Mutating a minibinder against the putative RNase AF_2433

A tryptophan on a helix is the landmark of this site on AF_2433, a putative RNase from Archaeoglobus fulgidus. Around it lie a patch of leucines and valines, a tyrosine, a histidine and several charged side chains. All structures and outcomes here are computed, and none comes from a binding experiment.

Target sequence: MRRERYLEKIEYIVEALSEIPERVKTPIEVSGVFYNLLTSIESAMDISAMLVKDLGGRVEDDYSNVEMLKELGIIDEELAEGLKKCNGLRNWLVHRYNRVDKELVLSSVEEVKALLLKFIQRVEDVLEKIEP

Starting binder, 63 residues: GIEELEKEIEKLFFELAFEYPSPEVDKELQKIADKYDENVAGFPDEEILKELVKQLKELIKKQ

In silico complex, binder last:
């Protein structure tokens, strides 16, 4: 089992989210928030793909991987929809971070953080059942 | 005016990406974004911007 690999990704997400300031004041802080959102979401999508693979599913695109985790009973519908929202945001930002409305992105931060932390907790629970 | 239309377009872009996530929306959204980028690179055409707003709203309606 790739437990150590999962834990590395989880720790990265926790650290990236912890670096997001409560209030964003400067352009450098905005760039830092965007970077941490993109990389934390990317790590979550990597974890989704890894779980699909390790549980015997077929790894496809990130949206399909999240949907497969729901079908496998790993995550519920609400979390699956939330993770898809995160992935949509990531895909949009990766190509347009210089052109996006910063206030709209910043307004999503708390929702994304909550969704990713919930996902991490769920992943840790699954890993404990497989490899106590 | 033009500035108001551009702000509305950015709002619709974000809404589609975040509230209606899918491979299909990502693809269609990028097509519209390419047209938007072409238009604003020079001298924005208000009628083109109005058409893009319409297309974005229609895409949301399909979801």
């Amino acid at each position: 089992m790739r437990r150590e690999r999962y834990l590395e990704k989880i720790e990265y997400i926790v650290e990236a989210l912890s670096e997001i300031p409560e209030r964003v004041k400067t352009p450098i802080e905005v760039s830092g928030v965007f970077y941490n959102l993109l990389t934390s979401i990317e790590s979550a999508m990597d974890i989704s793909a890894m779980l699909v693979k390790d549980l015997g599913g077929r790894v496809e695109d990130d949206y399909s991987n999240v949907e497969m985790l729901k079908e496998l009973g790993i995550i519920d519908e609400e979390l699956a929809e939330g993770l898809k929202k995160c992935n949509g945001l990531r895909n949009w930002l990766v190509h347009r971070y210089n052109r996006v409305d910063k206030e709209l992105v910043l307004s999503s931060v708390e929702e994304v953080k909550a969704l990713l932390l919930k996902f991490i907790q769920r992943v840790e629970d699954v890993l404990e059942k497989i490899e106590p | 005016g033009i500035e108001e239309l551009e702000k509305e377009i950015e709002k619709l872009f974000f809404e589609l990406a975040f509230e209606y996530p899918s491979p299909e929306v990502d693809k269609e959204l990028q097509k519209i974004a390419d047209k938007y980028d072409e238009n604003v690179a020079g001298f924005p055409d208000e009628e083109i911007l109005k058409e893009l707003v319409k297309q974005l709203k229609e895409l949301i309606k399909k979801q």

Every target residue named here is numbered 63 or higher, and every binder residue lower. The binder surrounds target W92 with F13 and A17 from helix 1 and L29 and A33 from helix 2. F14 lies against L89, L104 and V105, and F18 against K85, L89, S108, E111 and V112. E19 forms a salt bridge with K85 but sits near the like-charged E111. P21, in the connecting loop, meets Y63, K84 and K85. On helix 2, P23 rests on Y63, D26 hydrogen-bonds to Y63 and N91, and D37 pairs with R96 and R99. Each candidate is built from and compared with the incumbent, the best design so far.

Candidate 1 is K11G/F18D/P23L/L29W. K11 grazes target L104, F18 covers the patch around L89, P23 rests on Y63 and L29 on W92. The set is predicted to be strongly deleterious. No reliable binding pose emerges. A carboxylate on a largely nonpolar patch is a plausible cause, as is glycine within a helix, but the mutations cannot be separated.

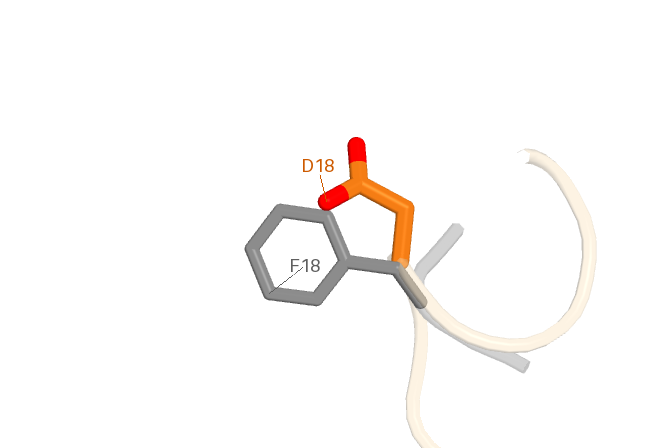
F18D, with the old binder overlaid on the new pose, the old side chain gray and the new orange; target residues, blue in close-ups, are too distant to appear. Throughout, dashed lines are the polar contacts of just the one model drawn; the discussion ignores those that don't recur across predictions.

Candidate 2 carries A17H/P21D/A33Y/D37Y. Both alanines sit against target W92, P21 meets Y63, K84 and K85, and D37 pairs with R96 and R99. Affinity is expected to fall sharply. The binder cannot be placed with confidence. Larger rings may crowd the tryptophan, and tyrosine cannot replace the charge of D37.

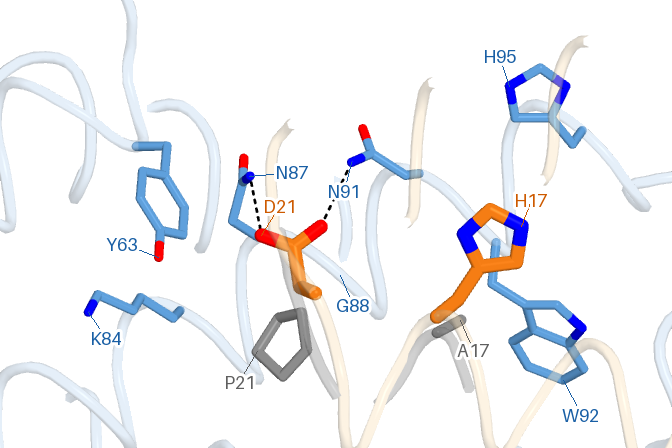
P21D and A17H among target residues including Y63, K84 and W92.

Candidate 3, P21A/D26M, replaces the loop proline beside target K84 and K85 and the aspartate bonded to Y63 and N91. It is expected to reduce affinity greatly. A21 and M26 make only glancing contacts, which suggests that the hydrogen bonds and loop packing are surrendered with little in return.

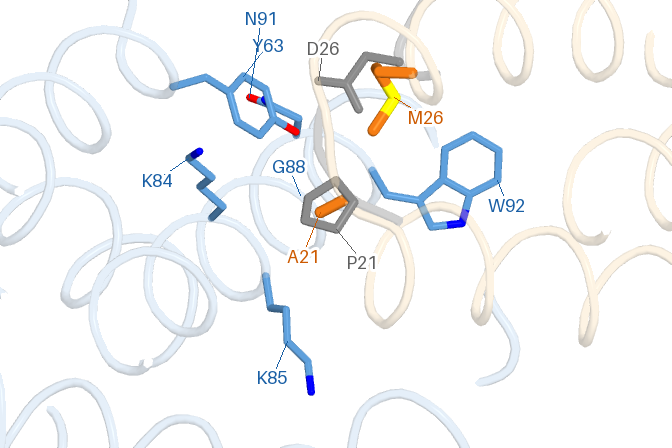
P21A and D26M with target Y63, K84, K85, G88, N91 and W92.

Candidate 4 is E10L/L29Y/A33L. E10 on helix 1 skims the target loop around R99 and D101, while L29 and A33 lie on W92. The prediction is strongly deleterious, and no dependable pose is found. As in candidate 2, enlarged side chains may leave too little room for the tryptophan.

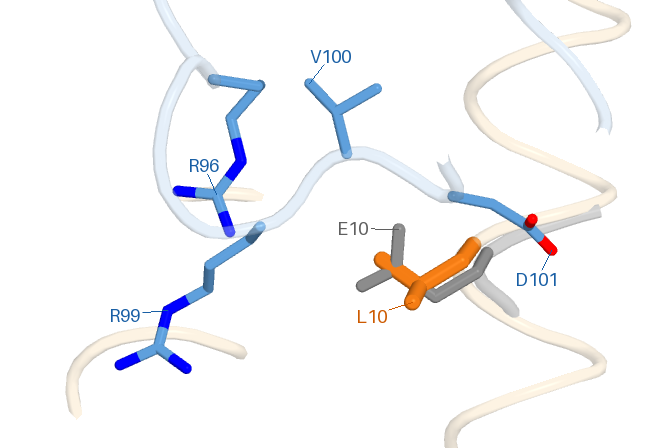
E10L beside target R96, R99, V100 and D101.

Candidate 5 combines P21A/S22G/Y36F. P21 contacts target Y63, K84 and K85, its loop neighbour S22 brushes Y63, and Y36 on helix 2 just reaches R96 and R99. The combination is predicted to be neutral and is not kept. A21 holds on to K85, and binder K11 settles against L104, perhaps offsetting the lost packing. Alanine at 21 is tolerable in this company.

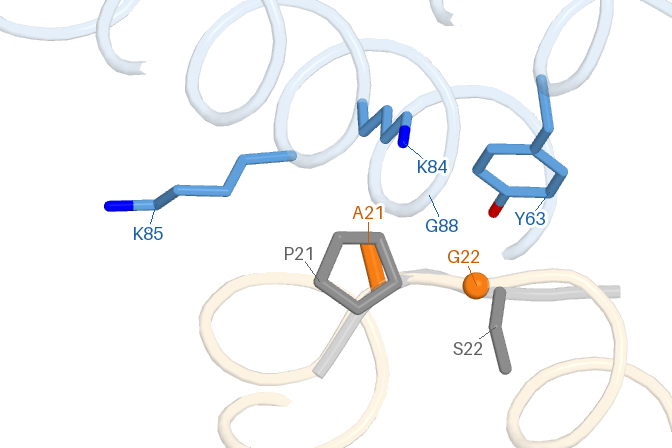
P21A and S22G facing target Y63, K84, K85 and G88.

Candidate 6, P21A/S22G/Y36F/V40I, repeats those mutations and also changes V40, a helix 2 residue at the fringe of target R99. Expected affinity is essentially unchanged, so the starting design remains the incumbent. The G22 backbone hydrogen-bonds to Y63, while A21, F36 and I40 touch the target only lightly. Small gains and losses may cancel.

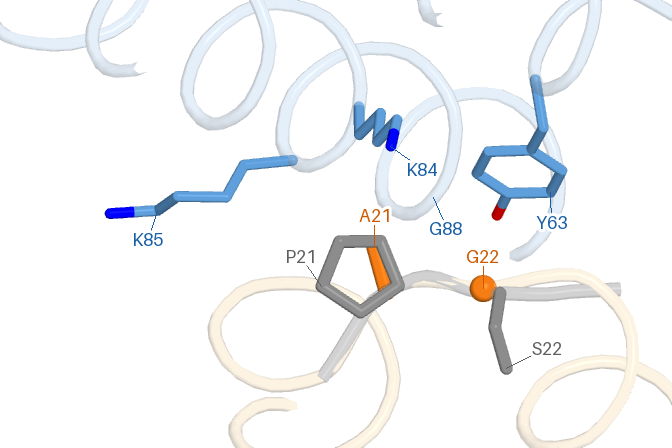
The loop mutations P21A and S22G near target Y63, K84, K85 and G88.

Candidate 7 is F13M/S22N/D26F. F13 lies on target W92, S22 grazes Y63, and D26 bonds to Y63 and N91. Together they are predicted to be deleterious. M13 stays on W92, F26 lies against N91, W92 and H95, and binder Q30 gains a hydrogen bond to H95. However, N22 has no lasting contact, P21 leaves Y63, and E10 approaches the like-charged D101. These costs may outweigh the new packing.

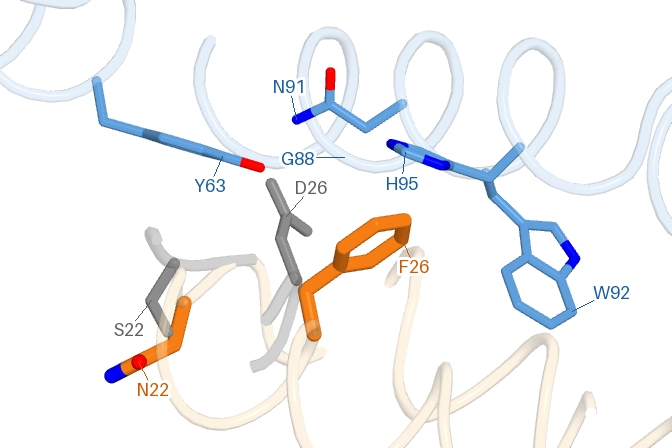
D26F and S22N with target Y63, G88, N91, W92 and H95.

Candidate 8, F13M/D26F, makes the same replacements beside target W92, Y63 and N91 but retains S22. It is predicted to be beneficial and becomes the incumbent. F26 again meets N91, W92 and H95, Q30 both bonds to and rests on H95, and S22 takes up Y63 as P21 leaves it. An aromatic ring probably suits the neighbouring tryptophan and histidine, although M13 may share the credit. Comparison with candidate 7 isolates S22N as harmful in this background, possibly because the loop loses its hold on Y63.

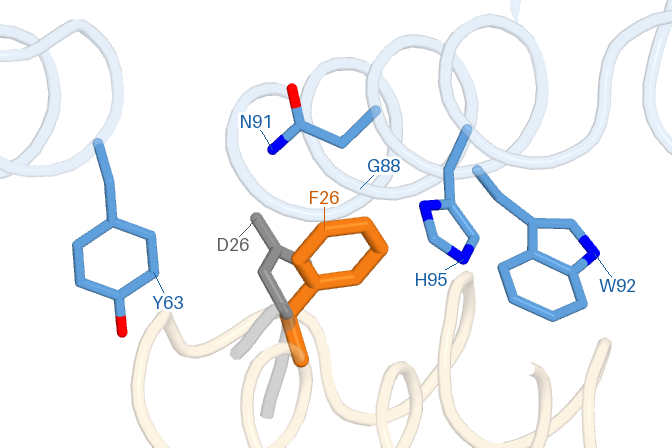
D26F amid target Y63, G88, N91, W92 and H95.

Candidate 9 introduces E10R/P21W. E10 lightly touches target R99, D101 and L104, and P21 now rests on K84 and K85. A large loss of affinity is expected. R10 remains peripheral, while W21 contacts Y63, G88 and N91 in place of the lysines. F26 loses W92 and Q30 its bond to H95, despite new links from Q30 and D34 to R96. The bulky indole may be displacing helix 2.

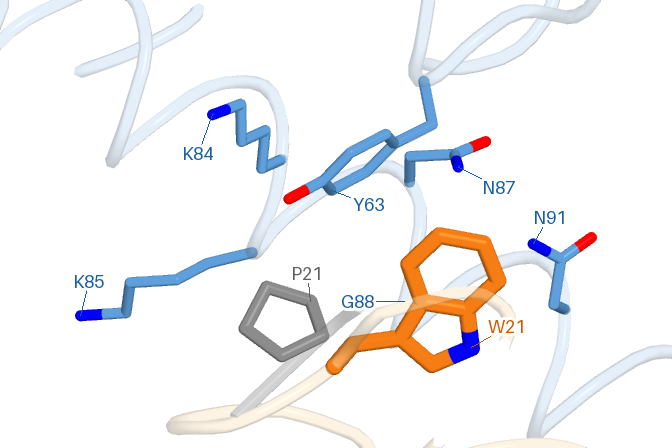
P21W with target residues including Y63, K85, G88 and N91.

Candidate 10, E10N/Y36F, alters two rim positions, one near target R99, D101 and L104 and the other near R96. The pair is expected to reduce affinity. Both new side chains stay marginal, and packing against Y63 passes from S22 back to P21. These contacts do not explain the loss.

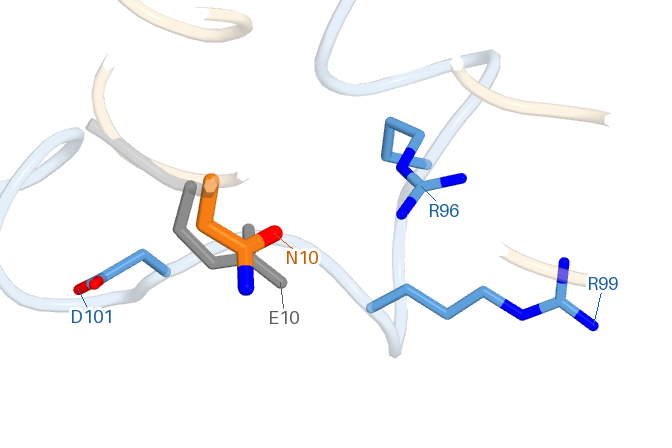
E10N near target R96, R99 and D101.

Candidate 11 is E10Q/M13Q/S22R/Q30M. E10 skims the target loop, M13 lies on W92, S22 on Y63, and Q30 on helix 2 hydrogen-bonds to H95. The predicted effect is neutral, and the incumbent stands. Q10 bonds to the backbone of R99 and D101, Q13 and R22 keep their predecessors' partners, and M30 spreads over W92, H95 and R96. A more polar residue against the tryptophan may offset those gains.

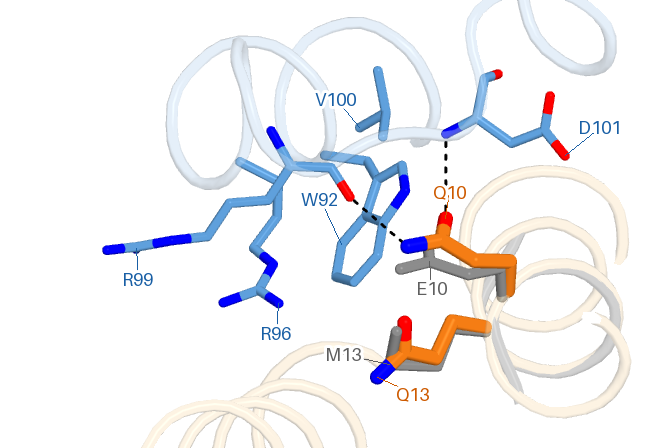
E10Q and M13Q with target W92, R96, R99, V100 and D101.

Candidate 12 carries E10N/S22R/E28K/Q30M. E10 is at the rim, S22 contacts target Y63, E28 on helix 2 has no regular partner, and Q30 engages H95. This set is predicted to be slightly beneficial and is carried forward. M30 trades the hydrogen bond for packing on W92 and H95, binder F14 also reaches W92, and R22 keeps Y63. N10 stays marginal and K28 out of contact. Fuller nonpolar cover of the tryptophan may explain the gain, though no mutation is isolated.

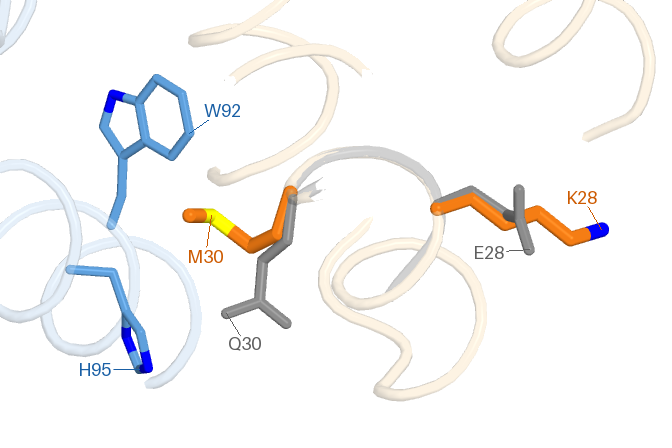
Q30M and E28K, shown with target W92 and H95.

Candidate 13 is F14M/F18H/P21Y. The two phenylalanines cover the target's leucine and valine patch, and P21 lies on K84 and K85. The mutations are predicted to be highly deleterious. M14 keeps the patch but loses W92. H18 bonds to the K85 backbone yet no longer reaches S108, E111 or V112. Y21 turns to Y63, G88 and N91, and F26 loses H95. Thinner hydrophobic coverage and another large ring at 21 could both contribute.

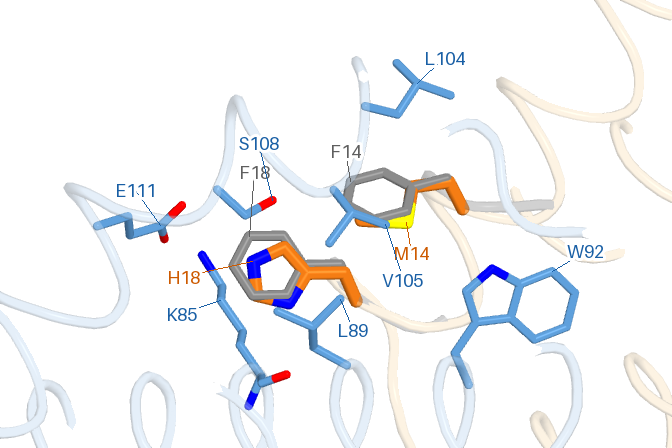
F18H and F14M against target residues including K85, L89, L104 and V105.

Candidate 14 makes M13L/P21D/R22M/L29V. M13 and L29 flank target W92, P21 meets the lysines, and R22 rests on Y63. It is expected to reduce affinity severely. With no trustworthy pose, the cause is uncertain: aspartate removes proline's constraint on the loop, and valine is shorter and less suited to a helix than leucine.

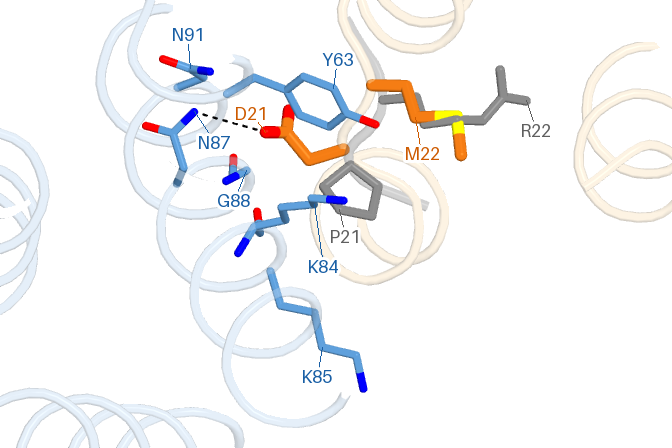
P21D and R22M near target residues including Y63, K84 and K85.

Candidate 15 is F18V/P21F/M30I. F18 spans the patch from target K85 to V112, P21 contacts K84 and K85, and M30 covers W92 and H95. The predicted effect is deleterious. V18 reaches only K85 and L89, I30 only H95, and F21 lies on Y63, N87, G88 and N91, while F26 loses H95. Every aromatic tried at 21 leaves the lysines and coincides with a lost F26 contact, suggesting that bulk there disturbs nearby packing.

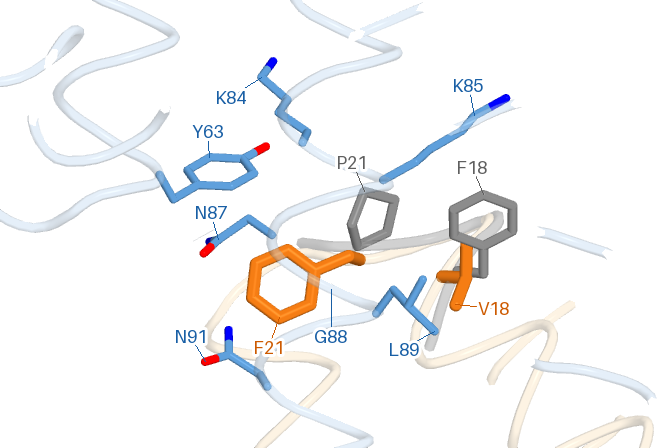
F18V and P21F with target residues including Y63, K85, L89 and N91.

Candidate 16 combines N10Q/E19Q/F26D/D37E. N10 brushes the target loop, E19 pairs with K85, F26 lies on N91, W92 and H95, and D37 pairs with R96 and R99. Predicted affinity drops steeply. Q10 bonds to the R99 backbone, Q19 keeps a hydrogen bond to K85, and E37 preserves the salt bridges. D26, however, finds no stable partner, F14 loses W92 and M30 loses H95. Removing the ring without recovering the original aspartate's bonds is a likely cause, alongside the lost charge at 19.

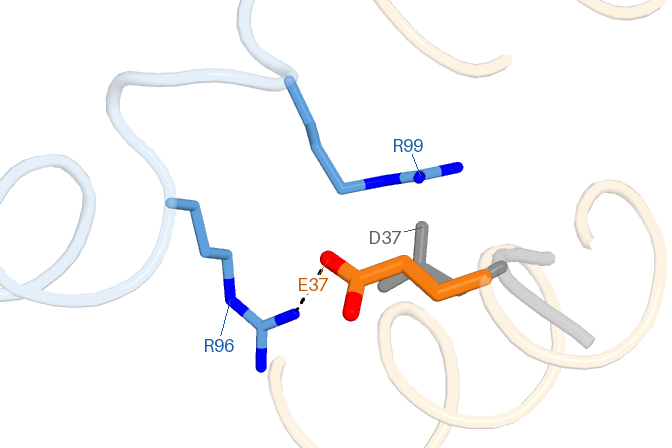
D37E facing target R96 and R99.

Candidate 17, K31V/V40K/K50R, changes two positions on helix 2 and one on helix 3, none in sustained contact with the target. It is expected to enhance affinity slightly and becomes the incumbent. The new residues also stay off the target, and F14 loses W92, so the contacts offer no explanation for the gain.

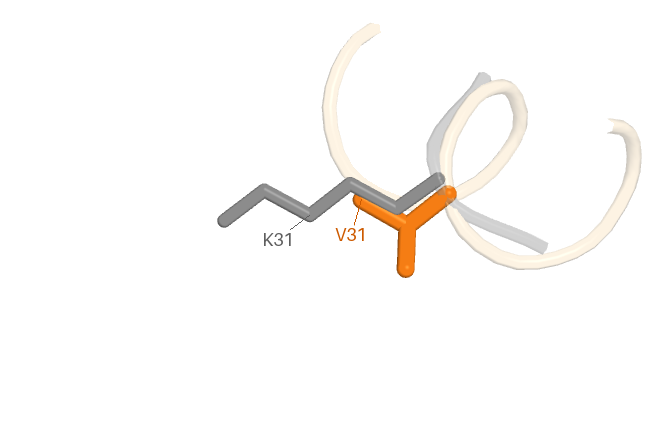
K31V, with no target residue near enough to draw.

Candidate 18 is Y36F/K62A. Y36 grazes target R96, and binder K62 on helix 3 has no persistent contact. The pair is predicted to be neutral and is not adopted. F36 still grazes R96 and A62 stays clear, suggesting that neither the hydroxyl nor the lysine contributes much here.

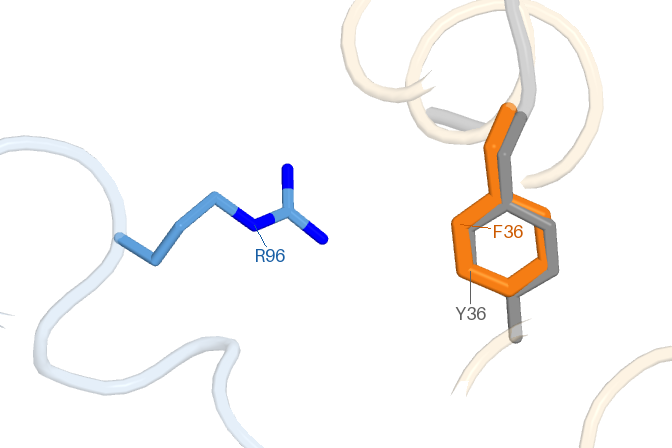
Y36F beside target R96.

The best design is candidate 17, which carries E10N/F13M/S22R/D26F/E28K/Q30M/K31V/V40K/K50R relative to the start. Its interface is modelled with confidence, and it is predicted to bind far better than the starting design.

Final sequence: GIEELEKEINKLMFELAFEYPRPEVFKKLMVIADKYDENKAGFPDEEILRELVKQLKELIKKQ

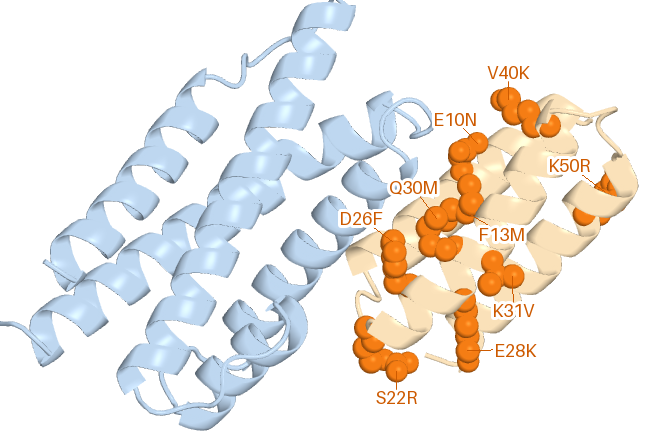
The final complex, with the target pale blue, the binder pale orange and side chains that differ from the start as orange spheres.

The predictions favor a fitted nonpolar enclosure for target W92: small alanines at binder positions 17 and 33, leucine at 29, methionines at 13 and 30, and a phenylalanine at 26 that also reaches N91 and H95. Beside it, they favor phenylalanines at 14 and 18 across the leucine and valine patch. Acidic residues at 19 and 37 complement target K85, R96 and R99. The loop fares best with a compact residue at 21 and with serine or arginine at 22, which joins P23 against Y63.

They disfavor designs that enlarge 17, 29 or 33, shorten F18 or make it polar, put an aromatic or aspartate at 21, or put asparagine at 22. Except for the last, these warnings rest on combined mutations. Extra hydrogen bonds and salt bridges at the rim do not rescue predicted affinity in the candidates that lose packing around W92 and H95.